Mutating a minibinder against a CULT domain-containing protein

The target is a CULT domain-containing protein from Pseudomonadota.

Target sequence: MLFFDPHREAERRQSQLAQAQPKEEREKRLFCAACKQPVTHQDERIAVAGGHEHRCANPHGLSFRIGCFRDAAGCAAVGAATIEYTWFQGYAWRIAVCAHCRAHLGWRFEADAERFHGLIVDRLTSIGPARGS

Starting binder sequence: SEEIEEELKRRIKAILDSLEDNLSPGAKSYAELIKELLDVGQDNLEEVAENFVSPVLASLEGKDDEKSREIREKLEEVKSLVEEFVERVRRRR

Here is the predicted structure of the unmutated complex.
Amino acid sequence: MLFFDPHREAERRQSQLAQAQPKEEREKRLFCAACKQPVTHQDERIAVAGGHEHRCANPHGLSFRIGCFRDAAGCAAVGAATIEYTWFQGYAWRIAVCAHCRAHLGWRFEADAERFHGLIVDRLTSIGPARGS
Amino acid sequence: SEEIEEELKRRIKAILDSLEDNLSPGAKSYAELIKELLDVGQDNLEEVAENFVSPVLASLEGKDDEKSREIREKLEEVKSLVEEFVERVRRRR
């Protein structure tokens, strides 16, 4: 009559998830391309204004390919927030730099209680610091 | 050669300081970052300098008064001095 044990099935499912999570999360880190310090994580990617990636240009045609991230713990902000030439209507921005080497990584965008980082994707790498052999 | 690099830093900082009263908040933030990167000798200083210069030039588009000309000349000088500084830092490596 009963051919299924829900307790055994739940235990197998939990065991499989637990074994995969730590390794998978370590492989999802994003680093500063200049100094290889951690900046953010692929799980922090979000969509803003219809997409994660945007090609944005400043008034003189400098163009950046940016990705939107909810949080970027490896960034520090520079200067005061301003709406001047913002690419995301309703958001002020501040310069975002690598907290370690100060390389310019993008901008922190702020609106009321909401914020995100627009990071220049070419200045991030999934290849971290050299590991011991 | 390091004495020349220090003189370049001083000249760049002096020009940025002379511009301060004419800078928007965003431009002030880029100017602040330029000063930090000069002290560290960071390779991407040229990119930051372009992010400083381009918006200020855009804000001056169509203006031809004496103040606007003076600011353009200072921006050109900053760009040139940063290029020279970065070149010298790269040659030391």
């Amino acid at each position: 009559m009963l051919f299924f044990d829900p307790h055994r099935e739940a235990e197998r499912r939990q065991s499989q998830l637990a074994q995969a999570q730590p390794k998978e999360e370590r492989e999802k880190r994003l680093f500063c391309a200049a100094c290889k310090q951690p900046v953010t994580h692929q799980d922090e990617r979000i969509a803003v204004a219809g997409g994660h990636e945007h090609r944005c240009a400043n008034p003189h045609g400098l163009s950046f390919r940016i990705g939107c991230f909810r949080d970027a713990a490896g960034c520090a902000a520079v200067g005061a927030a301003t709406i001047e030439y913002t690419w995301f209507q309703g958001y002020a921005w501040r310069i975002a730099v690598c907290a370690h080497c100060r390389a310019h990584l993008g901008w922190r965008f702020e609106a009321d209680a909401e914020r995100f980082h627009g990071l220049i994707v070419d200045r991030l790498t999934s290849i971290g610091p050299a590991r011991g052999s | 050669s390091e004495e020349i690099e220090e003189e370049l830093k001083r000249r760049i900082k002096a020009i940025l300081d002379s511009l301060e009263d004419n800078l928007s908040p965003g431009a002030k933030s880029y100017a602040e970052l330029i000063k930090e990167l000069l002290d560290v000798g960071q390779d991407n200083l040229e990119e930051v300098a372009e992010n400083f210069v381009s918006p200020v030039l855009a804000s001056l588009e169509g203006k031809d008064d004496e103040k606007s000309r003076e600011i353009r000349e200072k921006l050109e000088e900053v760009k040139s001095l940063v290029e020279e500084f970065v070149e010298r830092v790269r040659r030391r490596r």

Every structure and effect described here comes from computational prediction, and none is measured.

Round 1. The binder mutations S29V and A58H together score far below the starting sequence. In that first parent, S29 on helix 2 rests against target I95, while A58 on helix 3 lies against target H60 and hydrogen-bonds to it through the backbone. Both side chains are small, so larger ones may crowd these spots. The mutant cannot be placed reliably on the target, which leaves the cause open, and the parent is kept.

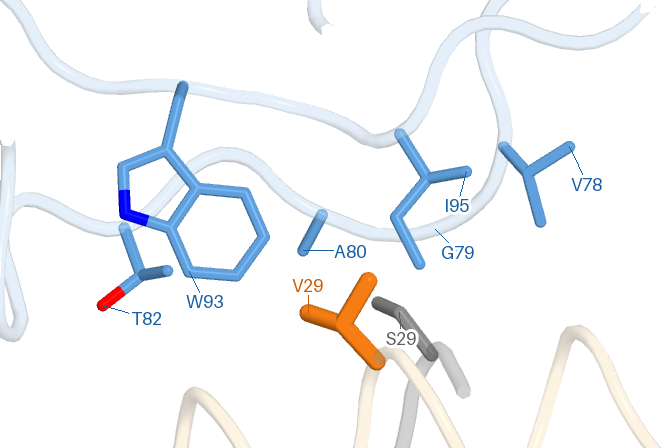
S29V near target V78, W93 and I95, with the old side chain in gray, the new one in orange and target residues in blue. The close-ups each come from a single predicted structure, whose polar contacts are dashed; a bond that most other predictions lack is treated as absent in the text.

Round 2. With E36K and N44L, the binder ranks far lower, and both mutations are dropped. Binder E36 on helix 2 forms a salt bridge with target R102, whereas N44 on helix 3 only grazes target A103 and H104. Lysine would put a positive charge beside the arginine, a plausible penalty, but there is no trustworthy model of the complex to check.

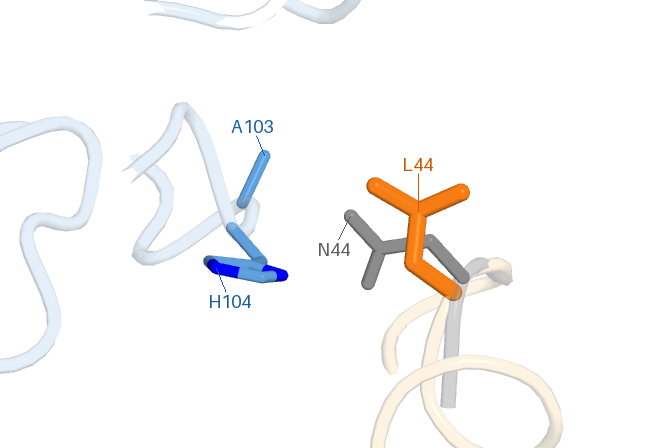
N44L beside target A103 and H104.

Round 3. The pair V40I and Q42H is predicted to bind more tightly. On binder helix 2, V40 has no consistent contact with the target, but the longer isoleucine reaches target R102, whose side chain offers a nonpolar stem. In the following loop, histidine trades the hydrogen bond from Q42 to the target C101 backbone for packing against C101 and A103. Binder N44 also gains a hydrogen bond to the target H104 backbone. Closer packing may explain the gain, and both mutations enter the parent sequence.

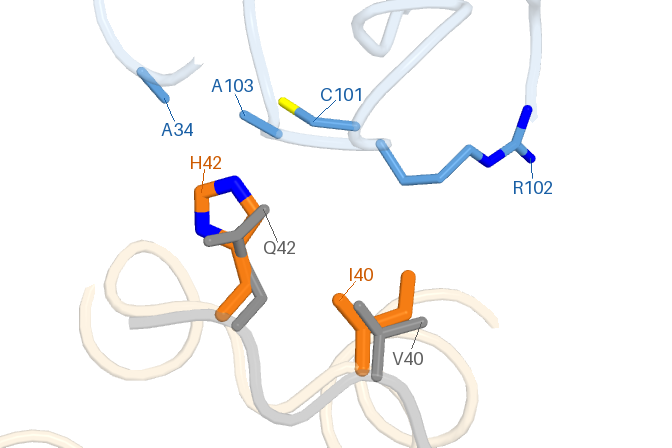
Q42H and V40I with target C101, R102 and A103.

Round 4. Introducing S24D and L33I is computed to be highly unfavorable. In the parent, binder loop residue S24 hydrogen-bonds to target E84, and L33 on helix 2 sits against target V78 and V97. Aspartate could repel E84, and isoleucine, which branches closer to the backbone, may fit the valines differently. The mutant's placement is too uncertain to test either idea, and the parent stands.

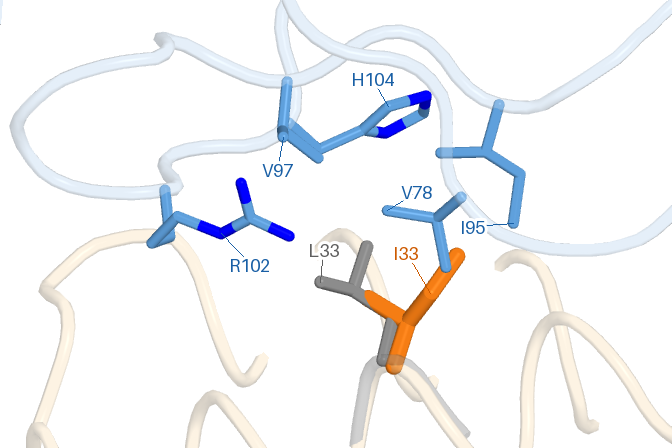
L33I near target V78, I95 and V97, with the mutant overlaid on the parent's pose.

Round 5. A binder carrying S24R and H42D ranks far worse and is set aside. R24 replaces the serine's hydrogen bond with packing and a salt bridge to target E84, but the backbone bond from binder G26 to E84 disappears. D42 only brushes target C101, where histidine covered both C101 and A103. Binder E32 and I40 also lose their packing with target V78 and R102, respectively. A new salt bridge evidently does not guarantee a better interface.

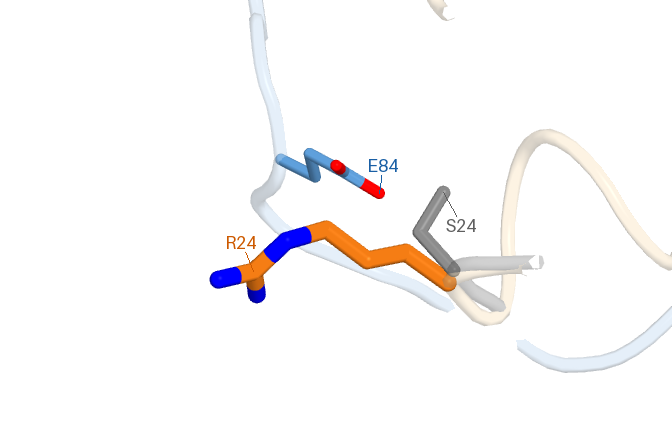
S24R next to target E84.

Round 6. N44E with E47R, both on binder helix 3, scores about level with the parent sequence, which is retained. E44 gives up the hydrogen bond to the target H104 backbone and most of the contact with A103. R47 lies against target R123, putting like charges together where E47 had a salt bridge. Binder E36, H42 and A58 lose some packing too. The contacts do not explain why these losses are tolerated.

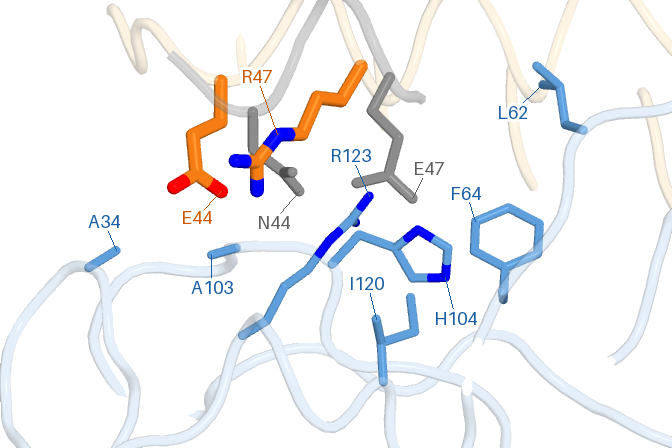
N44E and E47R around target A103, H104 and R123.

Round 7. Combining E47D and V48W on helix 3 is predicted to make binding much weaker, so neither is kept. The shorter D47 no longer reaches target R123. Binder V48 touches only target H104, while tryptophan extends to I95 and V97 as well. Meanwhile, binder Y30 loses its hydrogen bond to target W107, and E32 and E36 lose packing with target V78 and R102. The large ring may be displacing helix 2.

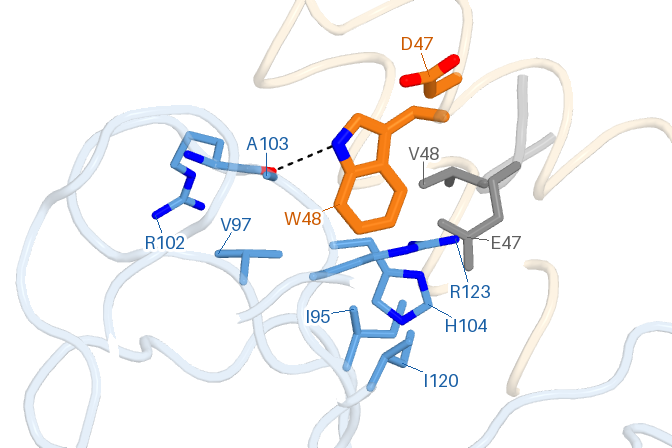
V48W and E47D among target I95, V97, H104 and R123.

Round 8. The mutant with L45A and N51V ranks higher than the parent sequence. Both sites are on helix 3, and position 45 has no lasting target contact with either residue. Binder V51 exchanges the asparagine's hydrogen bond to target N58 for packing against L62 and F64, a hydrophobic pair well suited to valine. That is a likely source of the gain, though an indirect effect of A45 cannot be excluded. Binder H42 loses touch with target A103, and this mutant becomes the parent.

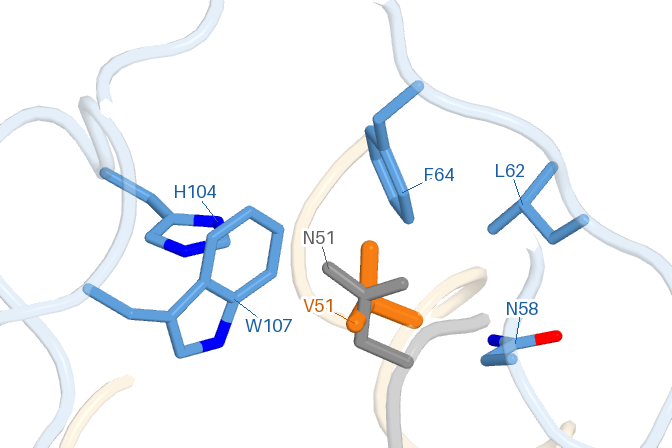
N51V with target N58, L62 and F64.

Round 9. N44F plus V51E scores below the new parent and is discarded. Binder F44 spreads over target A103, H104 and R123 but cannot make the asparagine's hydrogen bond to the H104 backbone. E51 keeps contact with target F64, loses L62, and adds a hydrogen bond to H104 and a salt bridge to R123. Those bonds may not repay the cost of placing a charge against a hydrophobic patch.

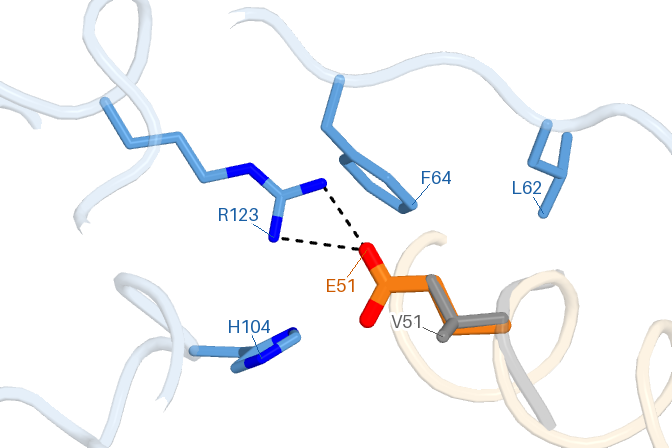
V51E near target L62, F64, H104 and R123.

Round 10. Making E36Y and N44M leaves the binder ranked far lower, and the parent is unchanged. Tyrosine cannot keep the salt bridge from binder E36 to target R102, and methionine lacks the amide that N44 offers to the target H104 backbone. No dependable complex emerges. Both replacements of E36 have now fared badly, but each came with a mutation at 44, so the salt bridge's importance remains an inference.

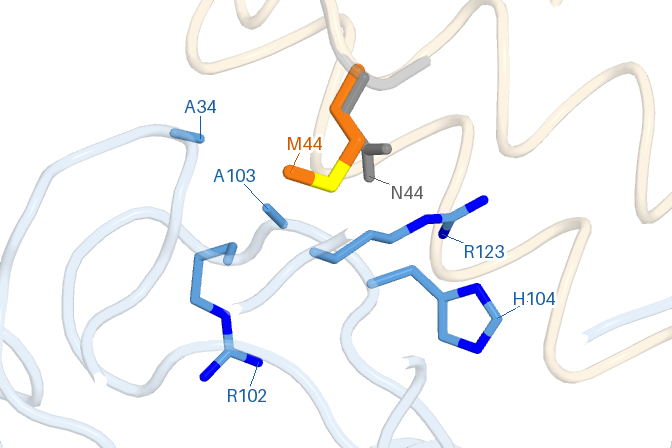
N44M near target A103, H104 and R123, with the mutant superimposed on the parent's pose.

Round 11. The substitutions E32W and H42I are computed to be unfavorable and are not carried forward. Binder E32 on helix 2 leans against target V78, but tryptophan finds no stable partner there despite its size. I42 touches target C101, as histidine does. The visible loss is at position 32, although the pair does not separate the two effects.

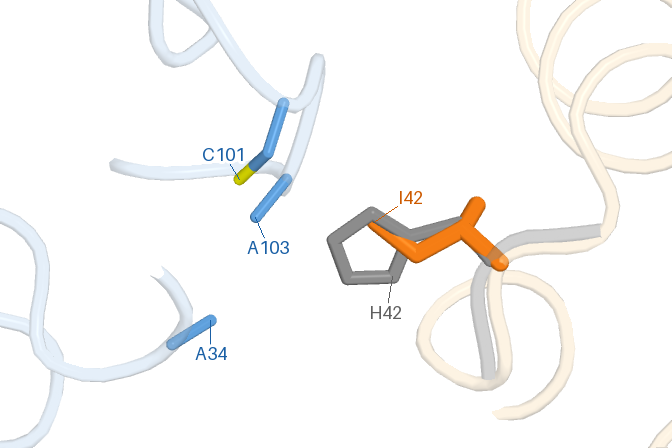
H42I beside target A34, C101 and A103.

Round 12. With P25Y and N44D, the binder is predicted to bind more weakly. Binder P25 on helix 2 skims target T82 and E84, and tyrosine only skims E84. D44 preserves both the packing with target A103 and the bond to the H104 backbone. Binder A58 gains a backbone hydrogen bond to target H60 and contact with Y85, while V51 loses target F64. These mixed changes give no clear explanation, and the parent stays.

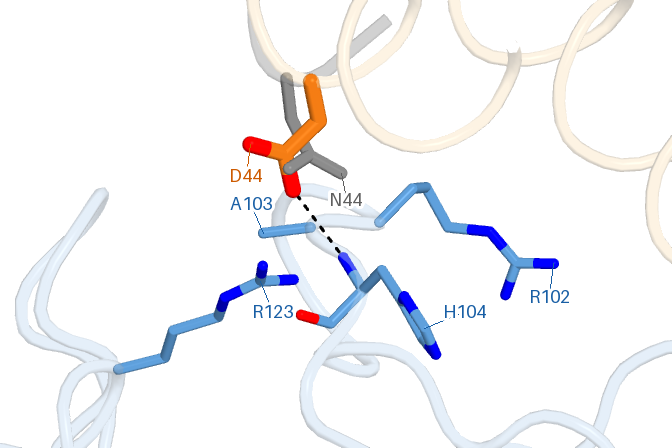
N44D with target A103, H104 and R123.

Round 13. L33I, this time paired with H42W, scores far below the parent and is rejected. Binder L33 now lies against target V97 and H104, whereas isoleucine shifts to V78, I95 and V97. W42 still touches only target C101. Binder S54 gains a backbone hydrogen bond to target H60, but E32, L37 and N44 lose packing with target V78, R102 and A103, respectively. Since both L33I mutants fare badly, leucine's shape may matter beyond its hydrophobicity.

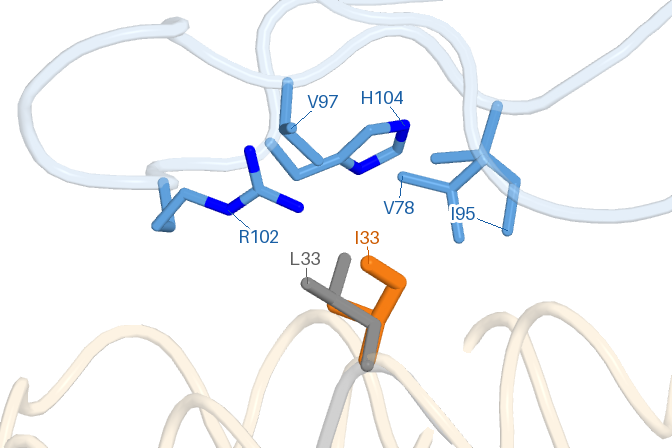
L33I among target V78, I95, V97 and H104.

Round 14. Together, N44E and L57S rank far worse, leaving the parent in place. Here binder E44 keeps the contacts with target A103 and the H104 backbone and adds a salt bridge to R123. Serine at 57, on helix 3, loses the leucine's light touch on target H60. The contacts do not account for so large a drop. N44E was tolerated in round 6, in a different background, which tentatively points to L57S, perhaps through reduced helix stability.

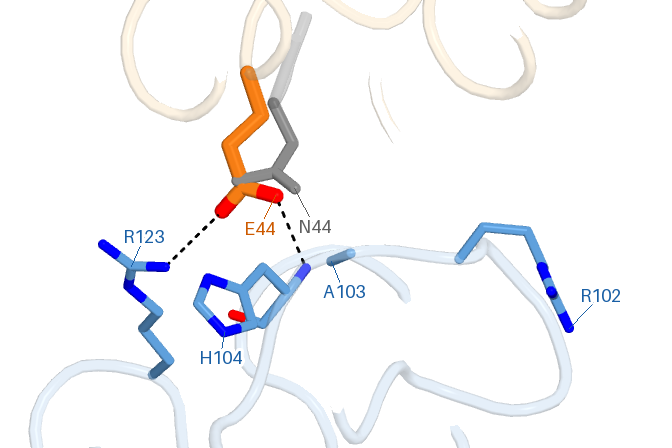
N44E near target A103, H104 and R123.

Round 15. G26N and L33T, both on helix 2, are predicted to weaken binding greatly, and neither is adopted. The binder settles in a different pose. Binder G26 has a backbone hydrogen bond to target E84, but N26 instead lies against target A103 and H104, bonding to the H104 backbone and to R123. T33 meets target W93 in place of V97 and H104. The original fit may depend on glycine's small size, leucine's nonpolar bulk, or both.

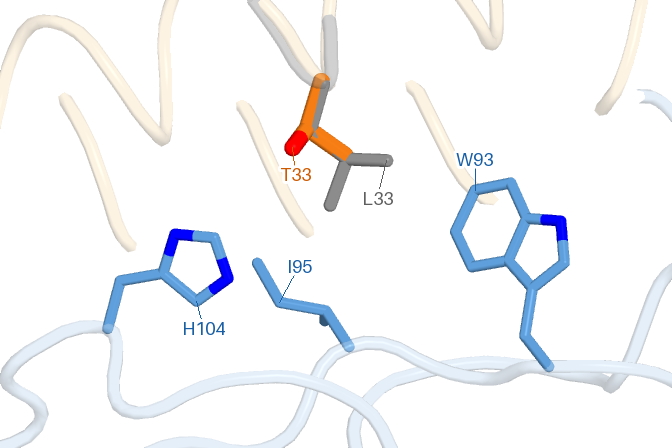
L33T with target W93, I95 and H104, with the parent binder overlaid on the new pose.

Round 16. The binder with P25E and P55Y scores above the parent sequence. Replacing proline frees a backbone NH at position 25, and E25 makes a backbone hydrogen bond to target E84, which P25 only grazed. On helix 3, P55 has just a faint contact with target Y85, but tyrosine nestles against Y85 and W93 and hydrogen-bonds to E84. Its ring and hydroxyl suit this mix of aromatic and acidic neighbors. Either mutation could drive the gain, and both are kept.

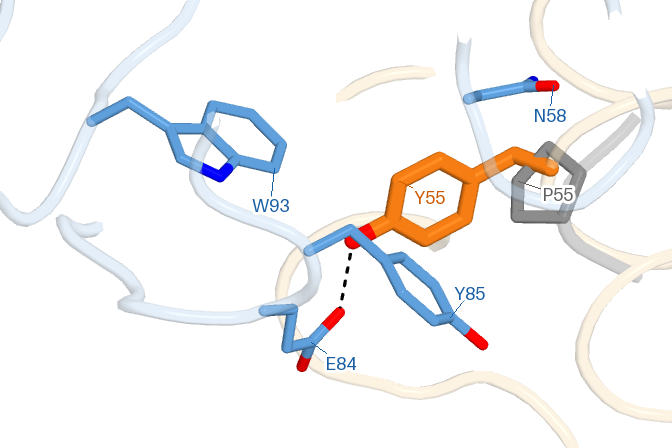
P55Y with target E84, Y85 and W93.

The best design carries P25E, V40I, Q42H, L45A, N51V and P55Y. It ranks far higher than the starting sequence, and its interface is predicted with confidence.

Final binder sequence: SEEIEEELKRRIKAILDSLEDNLSEGAKSYAELIKELLDIGHDNAEEVAEVFVSYVLASLEGKDDEKSREIREKLEEVKSLVEEFVERVRRRR

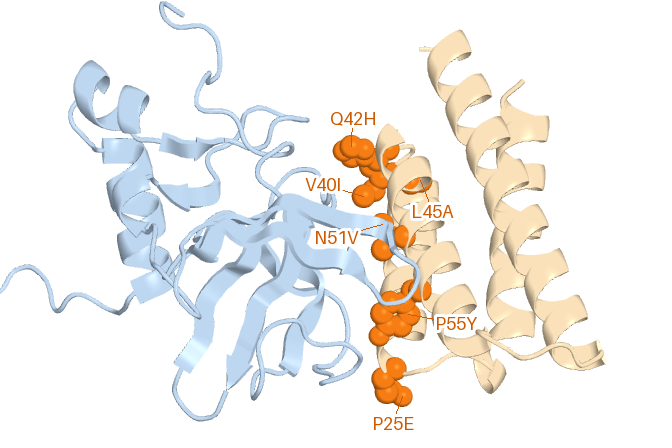
The whole final complex, with the target in pale blue, the binder in pale orange and side chains that differ from the start as orange spheres.

For this target, the predictions favor a binder whose helices 2 and 3 cover the hydrophobic strand residues. On the binder, that means a small S29 against target I95, an aromatic Y30 against W93 and I95 with a hydrogen bond to W107, and leucine at 33 against V78, V97 and H104. Compact valines at binder positions 48 and 51 suit target H104 and the L62 and F64 patch, respectively, and tyrosine at 55 suits target Y85 and W93.

Around this core, the favored design offers target E84 hydrogen bonds from binder S24, Y55 and the backbone at 25 and 26. It surrounds target R102 with an acidic E36 and nonpolar L37 and I40. Binder H42 covers target C101, N44 bonds to the target H104 backbone, and L57 and A58 rest on target H60 and P59.

Because mutations come in pairs, the cautions are provisional. The predictions argue against charge at binder positions 24 and 51, added bulk at 26, 29, 32, 48 and 58, isoleucine or threonine at 33, and loss of E36 or L57. They give little reason to chase an extra salt bridge or a larger ring if it disturbs the packing already in place.